User: The target is an isochorismatase-like domain-containing protein from Bacteroidota: MRITKEQLLVIIDPQKDFINPDGAYAKRHSGIRQILECKRKINELLAETPAERLLVIYSDYLPNQFGAGLSMAIPGTSGHQIDIAIQVSHRLIAKTAHSSFSSEEFSSHLEKNNIKELILCGFLAEYCVKQTAIDGLSRGYKVSVLSELTGTGDDVQERKAQALKELQQYPLFSSDHQDFKRSENANSADEV

The starting design is a 63-residue minibinder: MKLTPEQKAVIAKLPPEEQESFRDLVREGLLTQSMLDFAFEQADEKELVEALKAMIAALKKRQ

Predicted starting complex, target first:
């Protein structure tokens, strides 16, 4: 996959509580098969993408941040741990709310590196991914979502579909067909 | 913030001090619409008032 220097691949919340069968999300849903398929494809994407072209955003949540009996991604717990095949060269930035723009470090990284376009994937499609997309679009970034690498519960796939449909109404939003084109340059051996 | 009728009704059941805490958290950006939506989707309907109280208490630790 080719990612230009003005583009950034952002992988959102690939943590055990969102994507592992033993995590908190799986306990509240009838299945996470679509999420597990996304994890597999994300691991392939990690292996193909230069580390400087991607970023992992992960959540640092408080106990009961979403109400009693639902605690997710609490620092120091196994549910907080990254559950994709990252390496030491990969950059990790923490967030504390659904949108990645709740992190000043994320915003500063985008500005420092002159990023103009965000390529989003990860979890959950209708929450963290959607809210990051909306905030990026409102700030003037071009935004695309890799729909096959963006997941939610098997029992709520209509929420993913609705989230993606809502994003289509933004002029700067593009589907993954437009943002994920295979390189058309004269030297296809220079993959990013 | 675009509260649903259900969200408004549950918030109205909170004691006045917790309603003010809710408004403060929203004003400060610590409690967002999407966080509220997620809590309402994941909690049992009968437990929504208690879920919201717990959420407010948790988020006040970030003030």

Where do they meet?

Advisor: Binder helices 3 and 4 lie against the target's loop from Asp60 to Met72, and also reach its Arg28, His29, His98, Tyr127 and Arg159. All structures and outcomes here are unverified predictions, computed rather than measured. Each trial mutates the reference, the best binder so far.

User: Binder Glu41 hydrogen-bonds to target Tyr127 and forms a salt bridge with Arg159. Before I order Glu41 to Ile, does it hurt binding?

Advisor: Yes, predicted binding suffers badly, and no reliable pose emerges. Isoleucine can make neither polar interaction, which probably explains it.

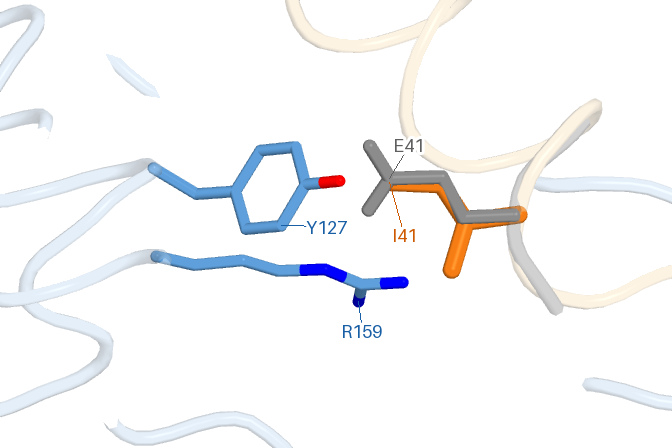
Glu41 to Ile, overlaid on the reference pose near Tyr127 and Arg159, with the old side chain gray, the new orange and target residues blue. The close-ups each come from a single predicted structure, whose polar contacts are dashed; the discussion ignores those that don't recur across predictions.

User: Binder Ala58 rests against target Asn64. Would Ala58 to Ser be affinity-maturing?

Advisor: Yes, predicted affinity matures, and this becomes the reference. Serine keeps that contact and hydrogen-bonds to the target's Pro63 backbone, so its small hydroxyl seems to suit this loop.

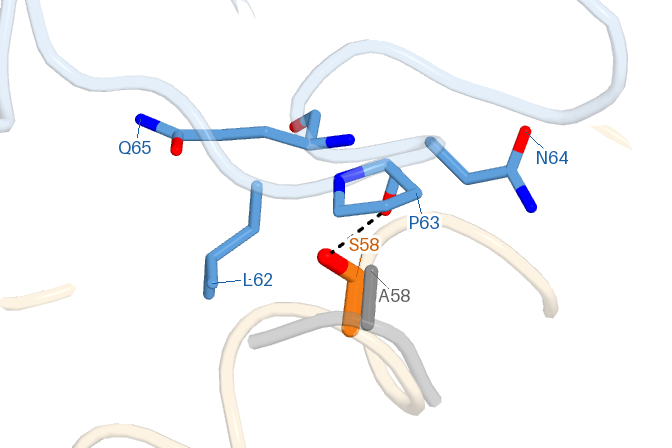
Ala58 to Ser beside target Pro63 and Asn64.

User: Binder Ser34 hydrogen-bonds to target His98 and touches Gln131, while Met35 lies against Gln65, Phe66 and His98. What is your estimate for mutating both to Asn?

Advisor: Binding weakens greatly, by this estimate, leaving no dependable pose. Crowding at 34 or lost hydrophobic packing at 35 could be responsible.

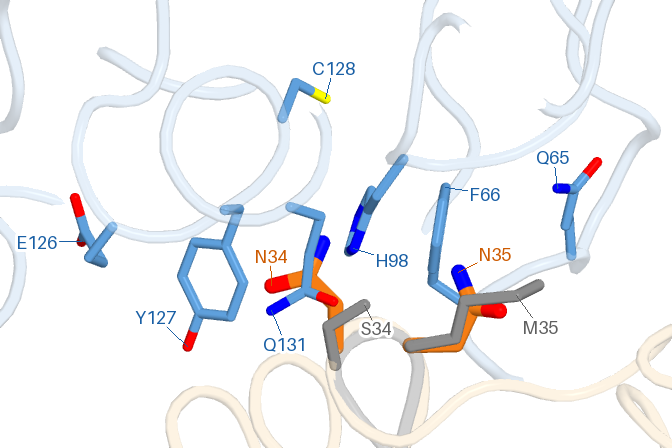
Ser34 to Asn and Met35 to Asn, overlaid on the reference pose near target Gln65, Phe66, His98 and Gln131.

User: Binder Leu59 contacts target Gln65. Evaluate the effect of Leu59 to Tyr.

Advisor: Predicted affinity decreases sharply, and the binder cannot be placed with confidence. The larger ring may not fit where leucine does.

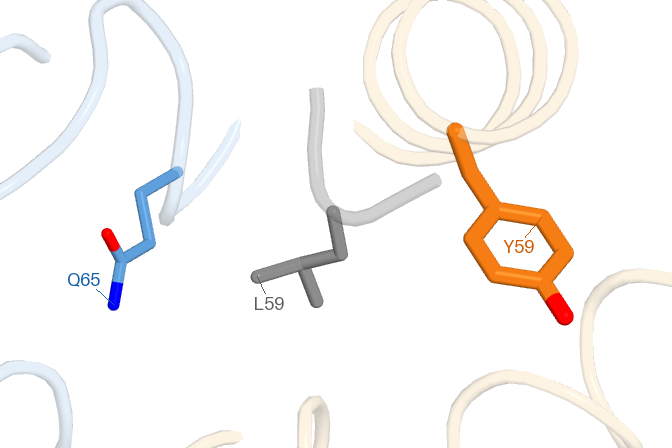
Leu59 to Tyr, overlaid on the reference pose near target Gln65.

User: Binder Glu41 engages target Tyr127 and Arg159, close to the like-charged Glu126, and binder Ala54 touches Ala68. Does Glu41 to Met with Ala54 to Asn hurt binding?

Advisor: Yes, modelled binding suffers severely, without a credible pose. Losing the carboxylate is a plausible cause, but this trial cannot separate the two mutations.

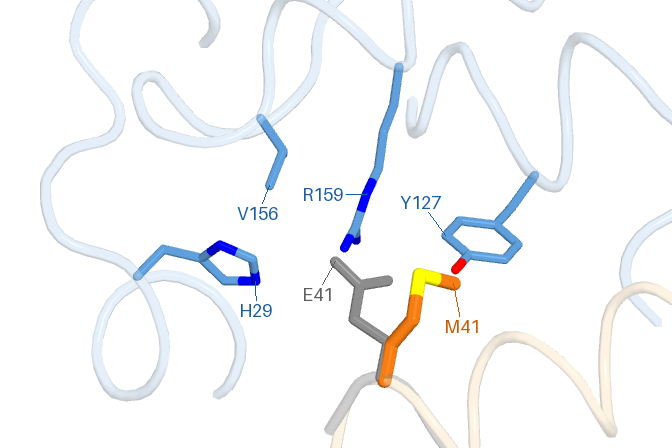
Glu41 to Met, overlaid on the reference pose near target Tyr127 and Arg159.

User: Binder Ala39 sits against target Phe66. Would Ala39 to Leu mature affinity?

Advisor: No, predicted affinity stays flat, so alanine remains. Leucine only grazes target Phe66, Gly67 and Leu70, apparently finding no pocket to fill.

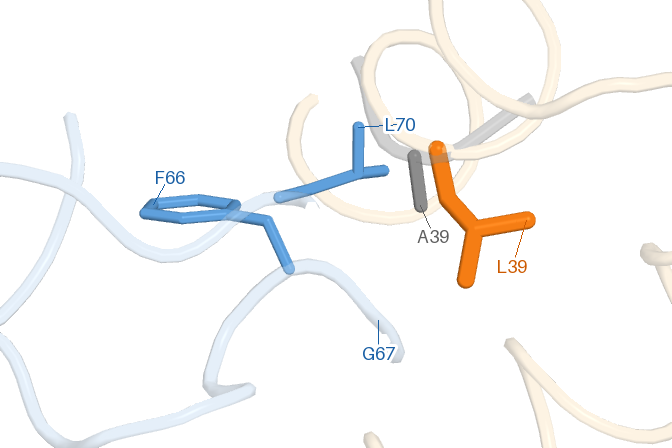
Ala39 to Leu beside target Phe66, Gly67 and Leu70.

User: Binder Glu41 pairs with target Tyr127 and Arg159, and Leu59 with Gln65. Does Glu41 to Asp with Leu59 to Val strengthen, weaken or preserve binding?

Advisor: It weakens it greatly, by this estimate. Aspartate keeps the salt bridge but loses Tyr127, and valine makes no lasting target contact. Both may be too short, though neither is isolated.

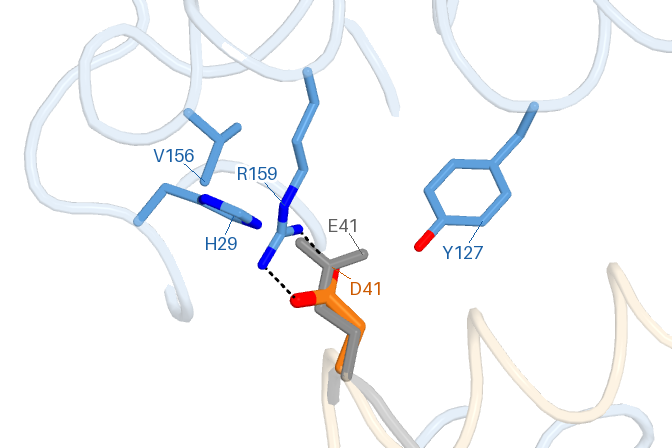
Glu41 to Asp beside target Tyr127 and Arg159.

User: Binder Ser21 has no steady target partner, and Ala51 brushes target Gly67 and Ala68. Evaluate Ser21 to Asp with Ala51 to Asn.

Advisor: Predicted affinity increases, and both enter the reference. Asn51 settles against those two residues and hydrogen-bonds to the Ala68 backbone, while Asp21 gains no contact. Asn51 is the likelier contributor, but the pair leaves that unproven.

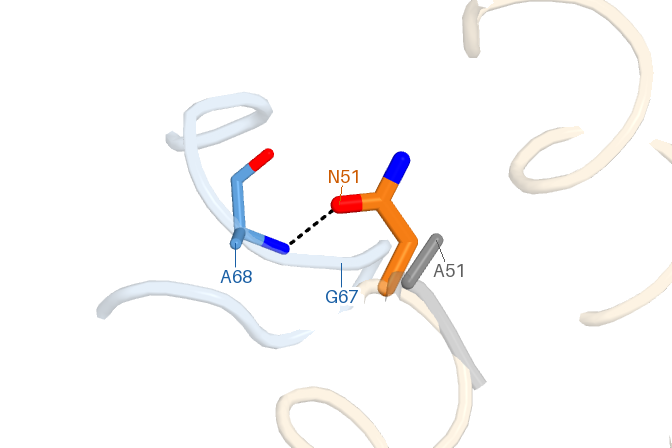
Ala51 to Asn beside target Gly67 and Ala68.

User: Binder Glu41 still holds target Tyr127 and Arg159. Before I order Glu41 to Met alone, does it hurt?

Advisor: Yes, predicted binding suffers heavily, with no trustworthy pose. Methionine has reach but lacks the carboxylate, suggesting that length alone is insufficient.

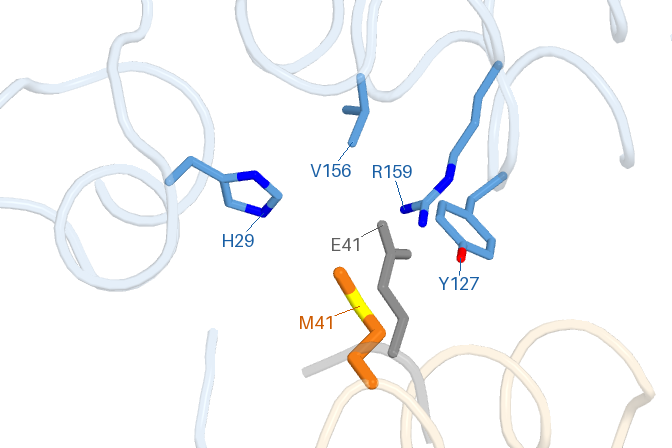
Glu41 to Met, overlaid on the reference pose near target His29, Tyr127 and Arg159.

User: Binder Gln42 hydrogen-bonds to target His29, has a backbone hydrogen bond with Arg28, and touches Leu70. Is Gln42 to Glu affinity-maturing?

Advisor: Yes, computed affinity improves, making this the reference. Glutamate retains His29 and Leu70 and forms salt bridges with Arg28 and Arg159. A negative charge in nearly the same shape probably suits this basic patch.

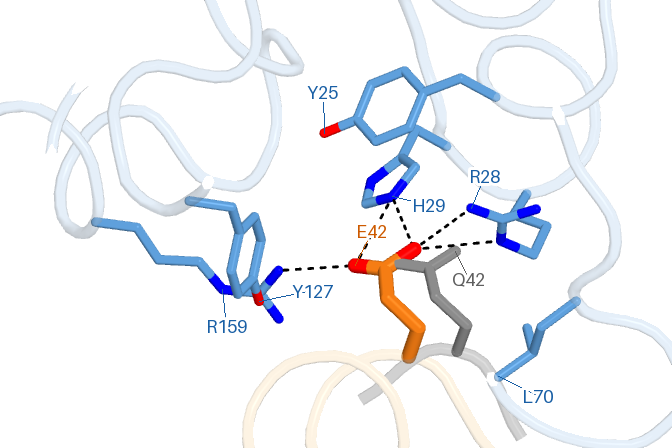
Gln42 to Glu among target Arg28, His29, Leu70 and Arg159.

User: Binder Ser58 hydrogen-bonds to the target's Pro63 backbone and touches Asn64. What is your best estimate for Ser58 to Pro?

Advisor: Binding weakens, by this estimate, so serine stays. Proline contacts target Leu62 and Asn64 but cannot donate the hydrogen bond, and it may strain helix 4.

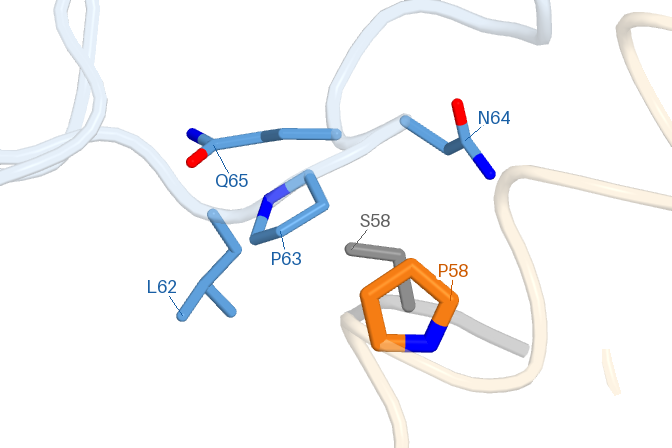
Ser58 to Pro beside target Leu62, Pro63 and Asn64.

User: Binder Ala54 lies against target Gly67 and Ala68. Evaluate Ala54 to Glu.

Advisor: There is no discernible effect on predicted affinity, and alanine is kept. Glutamate touches Ala68 and hydrogen-bonds to its backbone but loses Gly67, perhaps an even trade.

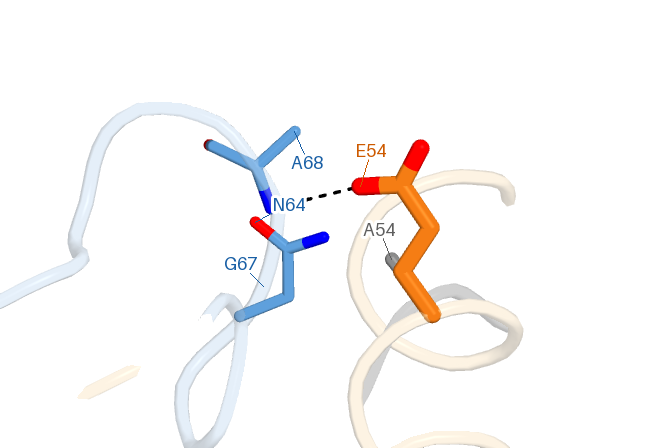
Ala54 to Glu beside target Gly67 and Ala68.

User: Binder Phe38 nestles among target Phe66, Met72, His98 and Tyr127, while Ala39 now skims Phe66 and Leu70. Does Phe38 to Ser with Ala39 to Phe hurt binding?

Advisor: Yes, predicted binding suffers greatly, and no convincing pose remains. Serine probably leaves that largely aromatic pocket empty, although the new ring at 39 could also clash.

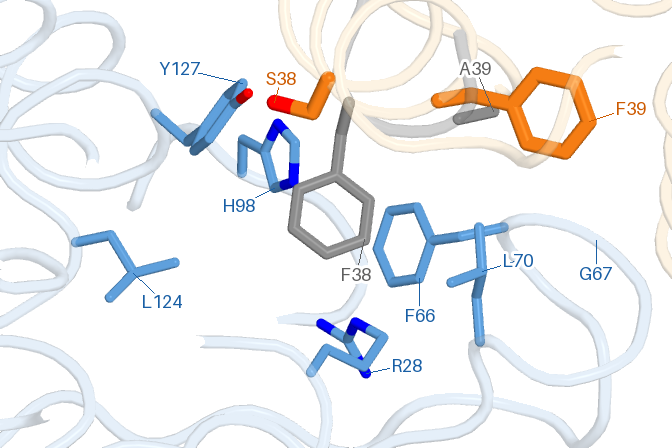
Phe38 to Ser and Ala39 to Phe, overlaid on the reference pose near target Phe66, Leu70, His98 and Tyr127.

User: Binder Ser34 hydrogen-bonds to target His98 and touches Gln131. Would Ser34 to Ala mature affinity?

Advisor: No, it erodes predicted affinity severely. Alanine touches both residues but lacks the hydrogen bond, so the hydroxyl appears crucial. The earlier asparagine may have been unable to match its geometry.

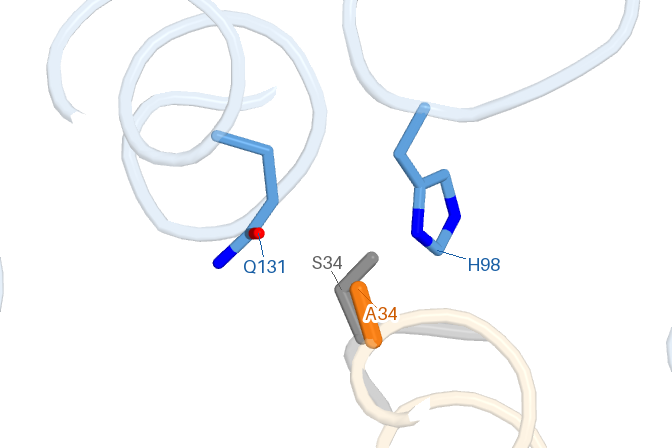
Ser34 to Ala beside target His98 and Gln131.

User: Ala43, in a binder loop, only brushes target Leu70. Does Ala43 to Gly strengthen, weaken or preserve binding?

Advisor: It weakens it, by this estimate. Glycine has no steady target contact, and neighbouring Glu42 loses target His29, Leu70 and Arg159. Added flexibility may unsettle the end of helix 3.

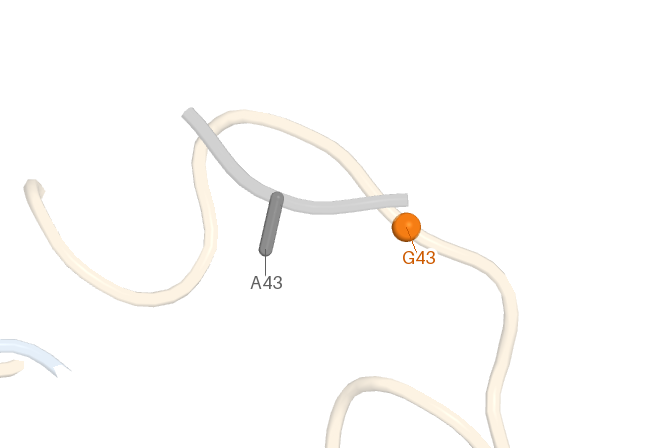
Ala43 to Gly, with the old binder overlaid on the new pose and no target residue close enough to draw.

User: Which design is best overall?

Advisor: The one carrying Ser21 to Asp, Gln42 to Glu, Ala51 to Asn and Ala58 to Ser. It is predicted to bind far better than the start, with a confidently modelled interface.

Its sequence is: MKLTPEQKAVIAKLPPEEQEDFRDLVREGLLTQSMLDFAFEEADEKELVENLKAMIASLKKRQ

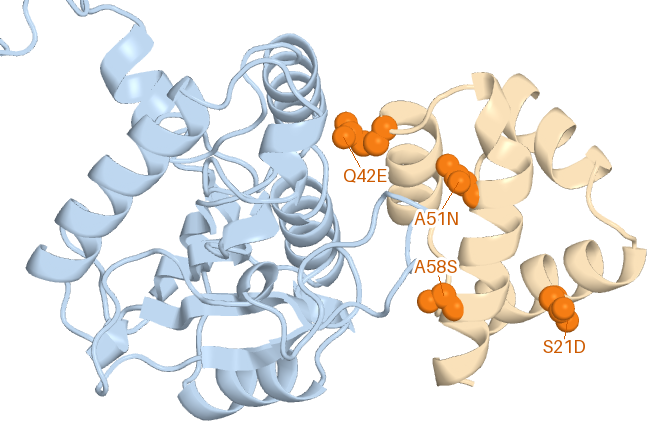
The final complex, with the target pale blue, the binder pale orange and the mutated side chains as orange spheres.

User: What does this target want from a binder?

Advisor: On binder helix 3, the predictions favor a small hydroxyl at 34 for target His98, methionine at 35 against Phe66, and an aromatic ring at 38 in the neighbouring pocket, though 35 and 38 change only in paired trials. They favor glutamate at 41 to reach Tyr127, and at 42 to pair with Arg28 and Arg159.

On helix 4, they favor modest side chains that follow the target's loop: serine at 58 for the Pro63 backbone, leucine at 59 against Gln65, and probably asparagine at 51, which finally shows packing without its earlier hydrogen bond. Binder Met55 and Arg62 also contact this loop but are never varied.

Leucine at 39 and glutamate at 54 bring no predicted gain. The predictions argue against hydrophobic residues at 41, losing the hydroxyl at 34, tyrosine at 59, proline at 58 and glycine at 43.